# Reading a minibinder's interface with a CdiA toxin-like domain

Our starting design is a 67-residue minibinder that lays two helices against a CdiA toxin EC869-like domain-containing protein from Micromonosporaceae.

Target: MDEMGLKGMPAPNNPTIDAFDPVTGTATSIKTKALHEGFYNGKALQTELRRDVRKLERYEGKTFGDAVINKDDIRHRQLIVGIPSGTVSNEQYAAMVDGYRYGLKRQVDVIYVIVK

Starting binder: DEEYFFAKSLLEYWKSLTDKEDKIDAAKMLINLLNYLKKYYYDKLPKTIRKKIKEAKKELKEYLKAQ

A model of the two together, with the target as the first chain:
Amino acid sequence: MDEMGLKGMPAPNNPTIDAFDPVTGTATSIKTKALHEGFYNGKALQTELRRDVRKLERYEGKTFGDAVINKDDIRHRQLIVGIPSGTVSNEQYAAMVDGYRYGLKRQVDVIYVIVK
Amino acid sequence: DEEYFFAKSLLEYWKSLTDKEDKIDAAKMLINLLNYLKKYYYDKLPKTIRKKIKEAKKELKEYLKAQ
């Protein structure tokens, strides 16, 4: 959480988000993409990124354990995508730009970070 | 430093783009990545790399301002 600049409470029992910050109303989903595995061409990456954006766009909160997140509490949606270090093709870069653009149109802030 | 090399290759990709909408979106995306590197890795980066990050962000922001 702190290593990626995330604020808020972890949401371990929520299948759609990984963290929620009640001060800013930010719902965060974290995904790691294994870009260097053989099936991750540009189109596959684009499809997966768009799917991740849609899932977060459509998240309306849930009650889980002692925590409740109401739809009206969600003011910002953030998708953090972990990219492993190494060579990335132009097709994969284009997919990342597409995912960012797709997110902008749907009020989802897509952020790419490097993971080891 | 692997994080910097990834950002550098993405900057080179951005410079190769000719489509205005693609270039705008890629510039915004790259600024976010460079902000992340600054926030979490700045103290661990050589001064020359830190200067290059600052210069790259300035170039991207000036590009966006001109659009």

On binder helix 1, F6 rests against target I83, Y93, M96 and I114, while Y13 covers target N90, Y93 and A94. On helix 2, M29 meets target M96, V97, Y100 and Y112, and D22 and D25 form salt bridges with target R101.

Every structure and binding verdict here comes from computation, not experiment. Each mutant is compared with the parent sequence, the best design so far, and all mutations are in the binder.

## The rim and the central helix faces

What is your call on E2Q with E21F: keep, cut or indifferent?

Prediction: Cut; binding worsens. E2 in helix 1 only grazes target S85 and K116, and E21 in helix 2 grazes target R101. The mutant has no reliable pose. Losing acids near positive groups might matter, but such faint contacts explain little.

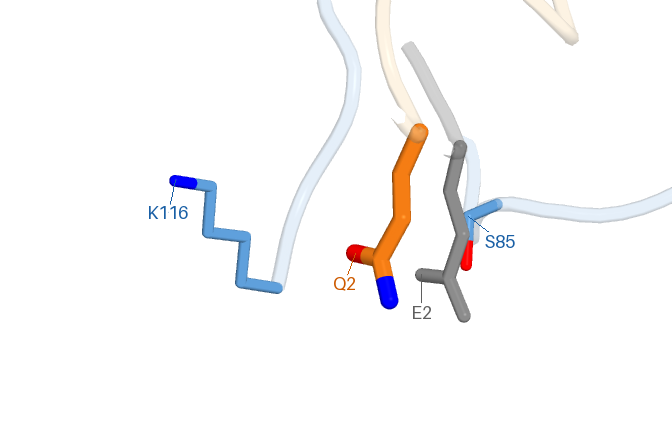
E2Q near target S85 and K116, with the old side chain gray, the new one orange and target residues blue. Here and below, any dashes link polar atoms that lie close in one sampled model; the text goes by what most predictions agree on, which may be fewer bonds.

Where does Y13V with M29W belong: stronger binder, weaker binder or no change?

Prediction: Weaker binder. The model cannot place it confidently. Valine may be too short to cover target N90, Y93 and A94, and tryptophan too bulky for methionine's spot beside target V97, Y100 and Y112.

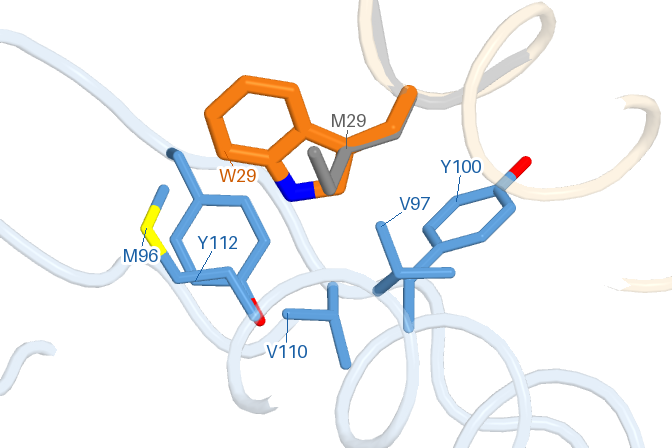
M29W laid onto the earlier pose, among target M96, V97, Y100 and Y112.

How would S9G with L33Q change engagement with the target?

Prediction: It strengthens engagement greatly. Position 9 gives up its hydrogen bond to target Y93. In helix 2, L33 hardly reaches target Y112, whereas Q33 lies against it and hydrogen-bonds to its backbone. An amide suits a strand's exposed backbone, a plausible source of the gain, though neither mutation is tested alone. This becomes the parent sequence.

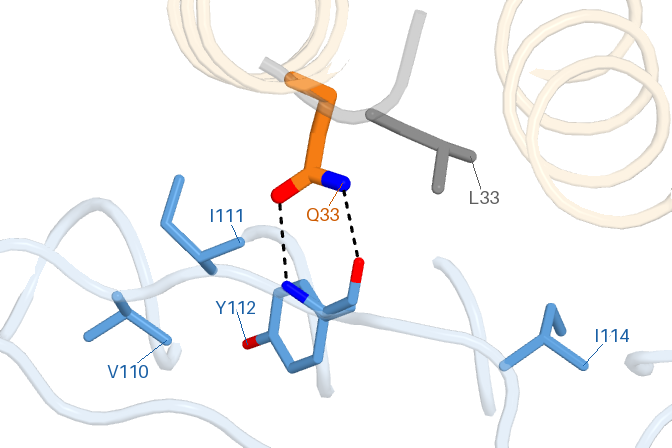
L33Q beside target V110, I111, Y112 and I114.

Is E3I with D25G bad news for binding?

Prediction: Neither good nor bad. Binder position 3 leaves target I114, and glycine at 25 gives up the salt bridge to target R101. Neither contact appears essential, and the parent sequence stays.

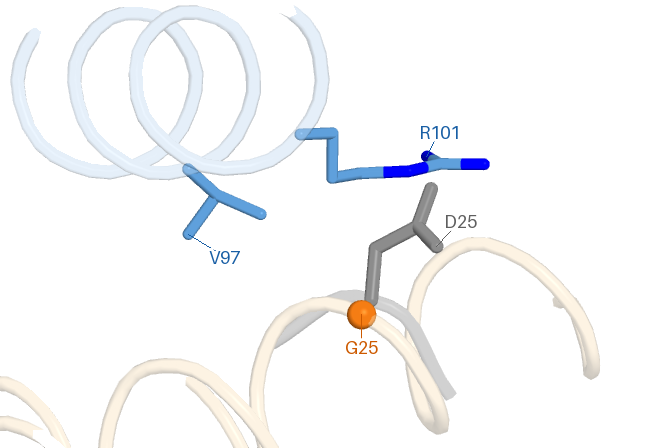
D25G near target V97 and R101.

## Helix 1 and the patch around target Y93

Is the F6H, Y13H mutant predicted to bind more strongly?

Prediction: No, it appears to bind far more weakly. H6 keeps target I114 and reaches S85, but loses I83, Y93, M96 and Y112. H13 hydrogen-bonds to target N90 and the V88 backbone while leaving A94. The new bonds apparently cannot repay the lost nonpolar packing.

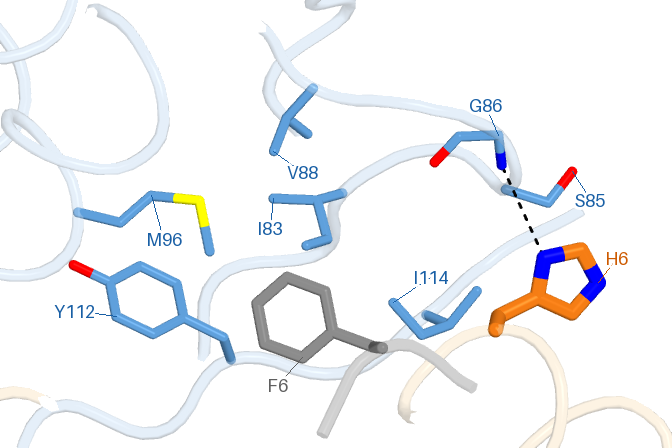
F6H among target I83, S85, M96, Y112 and I114.

Is F6T with L10F a gain or a loss?

Prediction: Seemingly a loss. Small, polar T6 holds only target I114. F10 extends from target Y93 to M96 and Y112, covering some vacated surface, but binder M29 loses target M96. A ring at 10 seems a poor substitute for filling position 6.

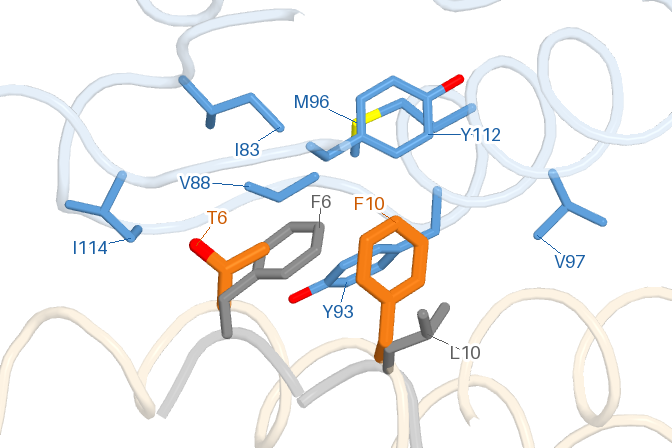
F6T and L10F beside target I83, Y93, M96, Y112 and I114.

Keep, cut or indifferent: E3F with Y13L?

Prediction: Cut; binding worsens. Binder position 3 moves from target I114 to V113. L13 retains target Y93 but not N90 or A94, and binder F6 slips off target Y93. Leucine may lack the ring's broad reach.

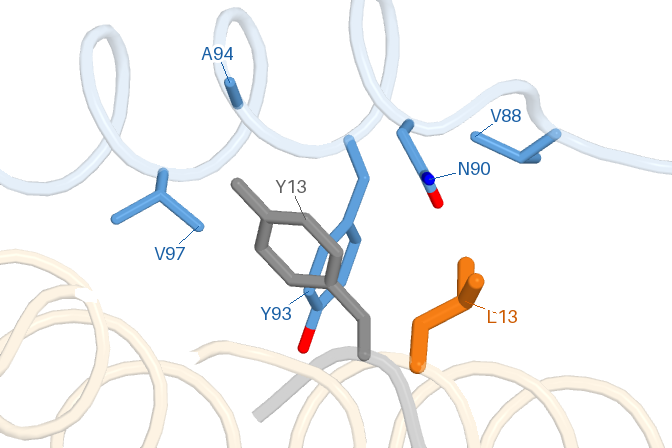
Y13L facing target N90, Y93 and A94.

## The target's strand and neighboring helix

Which bin suits E3H with N32H: stronger, weaker or unchanged?

Prediction: No change. H3 adds packing on target V113 and a hydrogen bond to the I114 backbone. In helix 2, H32 preserves asparagine's contact with target Y100 and hydrogen bond to D109, and adds I111. These extras bring no evident advantage, so the parent sequence stands.

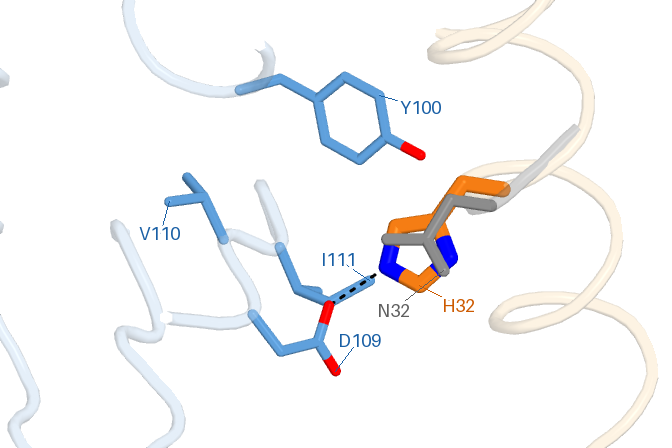
N32H beside target Y100, D109 and I111.

What do F6L and Y40N together do to engagement?

Prediction: They strengthen it. L6 gives up target I83, Y93 and M96 for a nonpolar seat along the strand at Y112, V113 and I114. Y40 has no lasting contact in the parent sequence, while the smaller N40 settles against the target loop at G5. Either could help, and both carry forward.

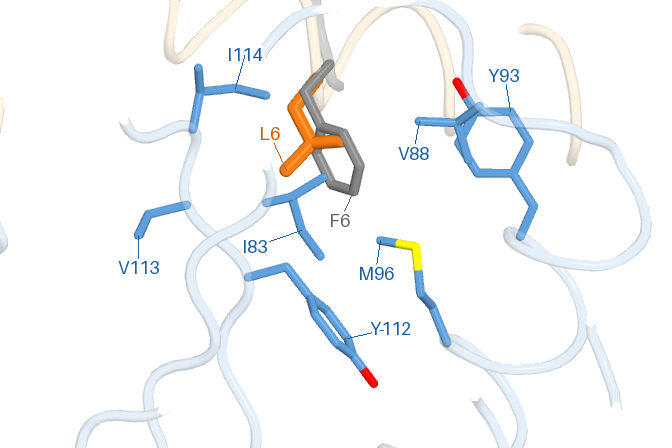
F6L among target I83, Y93, M96, Y112, V113 and I114.

Is it bad news to make L6F along with K28M?

Prediction: No, nor is it good news. F6 regains target I83, Y93 and M96, while position 28 in helix 2 only skims target Y100 with either residue. Leucine and phenylalanine both seem acceptable at 6, hinting that N40 contributed to the previous gain. The parent sequence keeps L6 and K28.

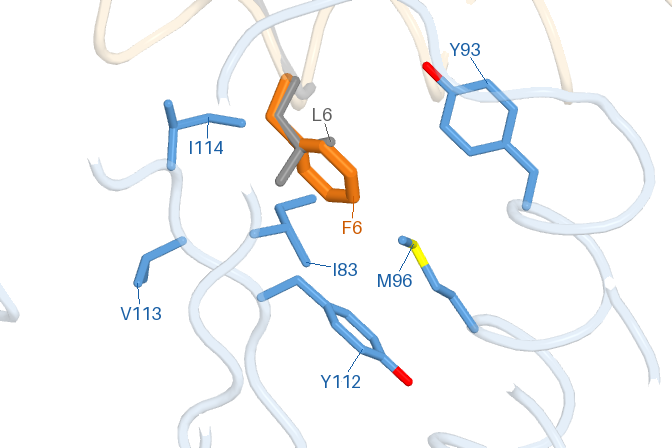
L6F beside target I83, Y93, M96 and Y112 through I114.

Should we expect L10Y with N32D to bind more strongly?

Prediction: No, far more weakly. Y10 adds target V97 and a backbone hydrogen bond to target Y93. D32 hydrogen-bonds to target Y100 but loses D109, and binder N40 leaves target G5. Aspartate lacks asparagine's donor group and probably repels target D109, though Y10 may share the blame.

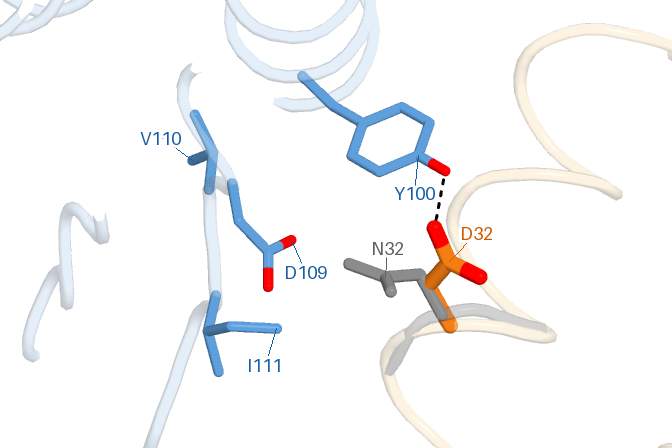
N32D near target Y100 and D109.

Would you count G9K with D25E as a gain or a loss?

Prediction: Seemingly a wash. Like glycine, K9 only brushes target Y93. The longer E25 rests on target R101 without the salt bridge, again suggesting that this bridge is dispensable. Neither mutation is adopted.

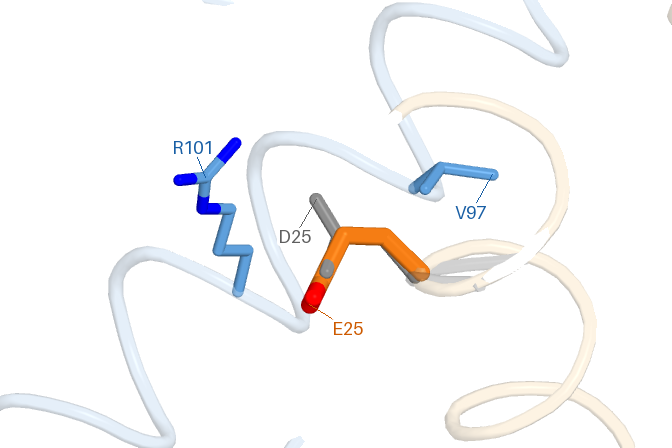
D25E beside target V97 and R101.

What is your call on L6Y with Y36V?

Prediction: Cut; binding worsens sharply. Y6 trades target V113 for M96, bringing a hydroxyl to a largely nonpolar patch. In helix 2, V36 keeps target I111 but loses V113 and the hydrogen bond to the M4 backbone, which valine's side chain cannot make. Either change could be costly.

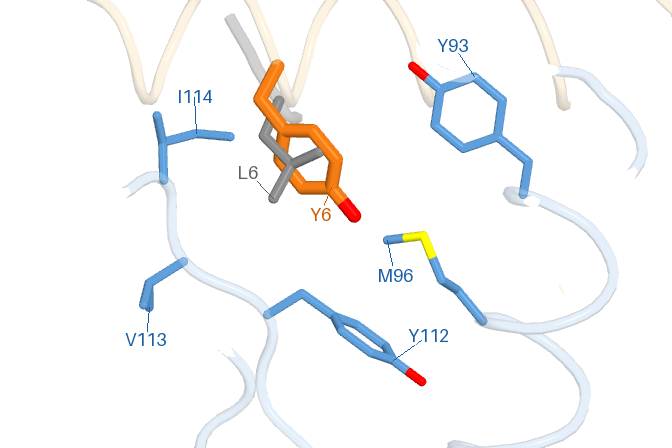
L6Y among target M96, Y112, V113 and I114.

## Binder side chains facing the target helix

Stronger, weaker or unchanged: where does Y13T with M29I fall?

Prediction: A much weaker binder. No dependable pose emerges to replace Y13's hold on target N90, Y93 and A94 or M29's on V97, Y100 and Y112. Both replacements branch close to the backbone, which may shorten their reach and strain the helices.

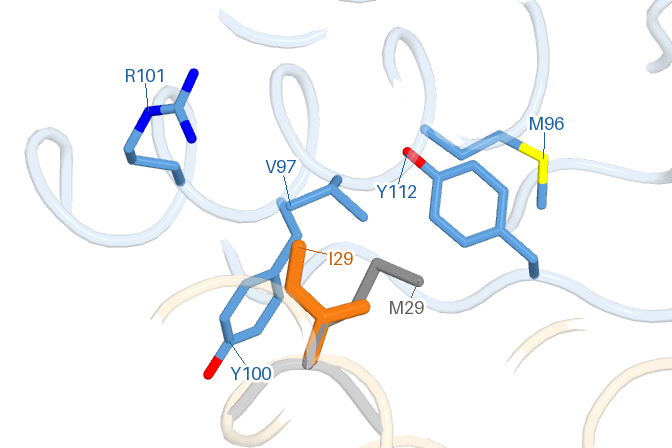
M29I laid onto the earlier pose, near target V97, Y100 and Y112.

How would Y13F with Y41F alter engagement?

Prediction: It weakens engagement. Each mutation removes a hydroxyl. F13 keeps the same target partners, whereas F41 in helix 2 touches target E3 and M4 but loses the hydrogen bond to the target E3 backbone. That bond is the likelier explanation, though it is not isolated.

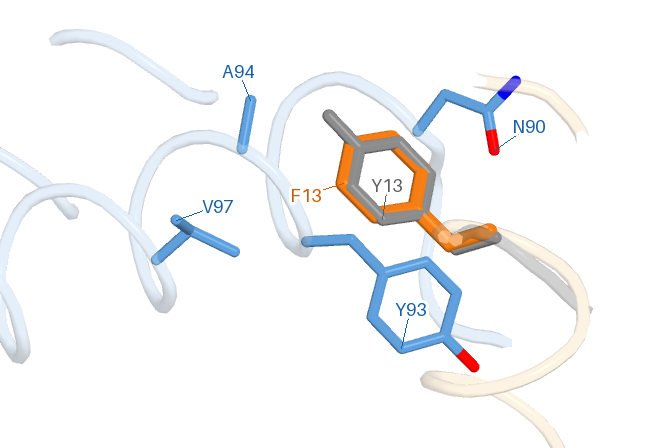
Y13F against target N90, Y93 and A94.

Is M29Y with Q33M bad news?

Prediction: Yes, very bad news. The binder's placement becomes uncertain. A rigid ring may fit poorly among target V97, Y100 and Y112, and methionine cannot reproduce Q33's hydrogen bond to the target Y112 backbone.

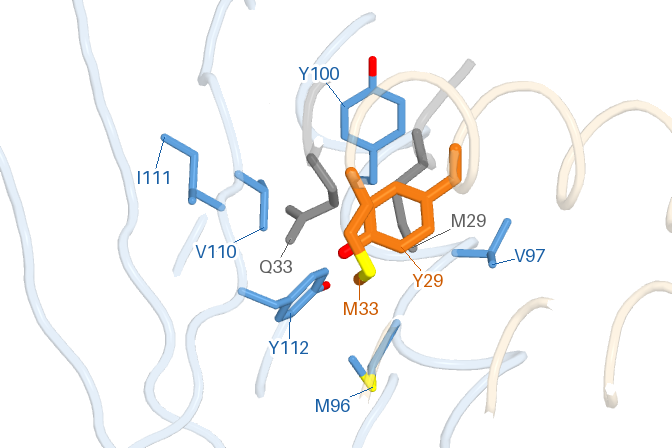
M29Y and Q33M near target V97, Y100, I111 and Y112.

Is the D1N, M29L mutant predicted to bind more strongly?

Prediction: Yes, it appears to. Position 1, in the binder's terminal loop, has no stable target contact either way. L29 keeps methionine's partners, target V97, Y100 and Y112, so contacts alone do not explain the gain. Leucine may fill that space with less flexibility to lose. This is the new parent sequence.

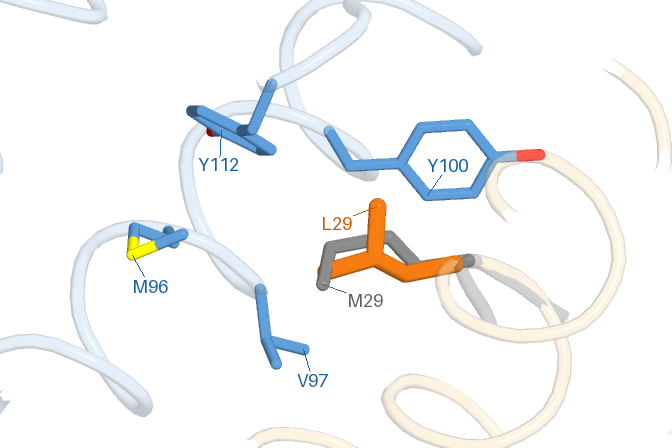
M29L among target M96, V97, Y100 and Y112.

Is F5T with Y13E a gain or a loss, in your view?

Prediction: Seemingly a loss. Position 5 in helix 1 stays marginal, and E13 trades target N90 for V97. The pose shifts: binder L29 loses target V97 and Y112, and D25 loses its salt bridge. A charge may sit poorly where the ring lay.

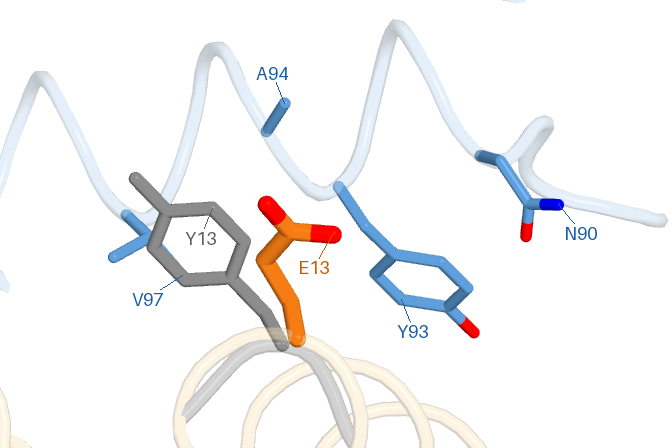
Y13E near target N90, Y93, A94 and V97, with the old binder laid onto the new pose.

## The edge of helix 2

Keep, cut or indifferent: D22A with L34I?

Prediction: Indifferent; binding is flat. D22 no longer pairs with target R101 in the parent sequence, and neither position holds the target steadily before or after mutation. The parent sequence stays.

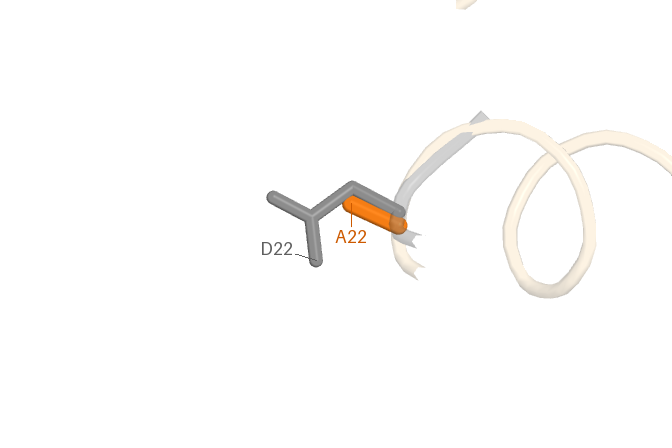
D22A, with no target residue close enough to draw.

## What the target wants

The best design carries D1N, F6L, S9G, M29L, L33Q and Y40N. It is predicted to bind far better than the start, with a confidently modelled interface.

Final binder: NEEYFLAKGLLEYWKSLTDKEDKIDAAKLLINQLNYLKKNYYDKLPKTIRKKIKEAKKELKEYLKAQ

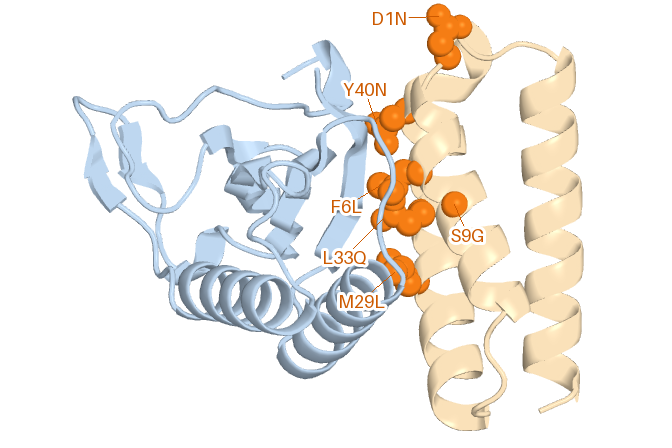
The final complex, with the target pale blue, the binder pale orange and side chains that differ from the start as orange spheres.

Because mutations come in pairs, these preferences are inferences. The predictions favor a nonpolar center: leucine or phenylalanine at binder position 6 against target Y112 and I114, leucine at 10 against target Y93, and leucine at 29 among target V97, Y100 and Y112. They also favor Y13 over target N90, Y93 and A94, since every mutant replacing it fares worse.

Along helix 2, they favor hydrogen-bond donors: asparagine or histidine at 32 for target D109, and Q33, Y36 and Y41 for the backbone of target Y112, M4 and E3, respectively. A compact N40 suits target G5. Binder positions 3, 9, 22 and 25 look more tolerant.

The predictions argue against polar groups at 6, rings at 10, rings or branching near the backbone at 29, an acid at 32, and side chains that give up helix 2's hydrogen bonds to the target backbone.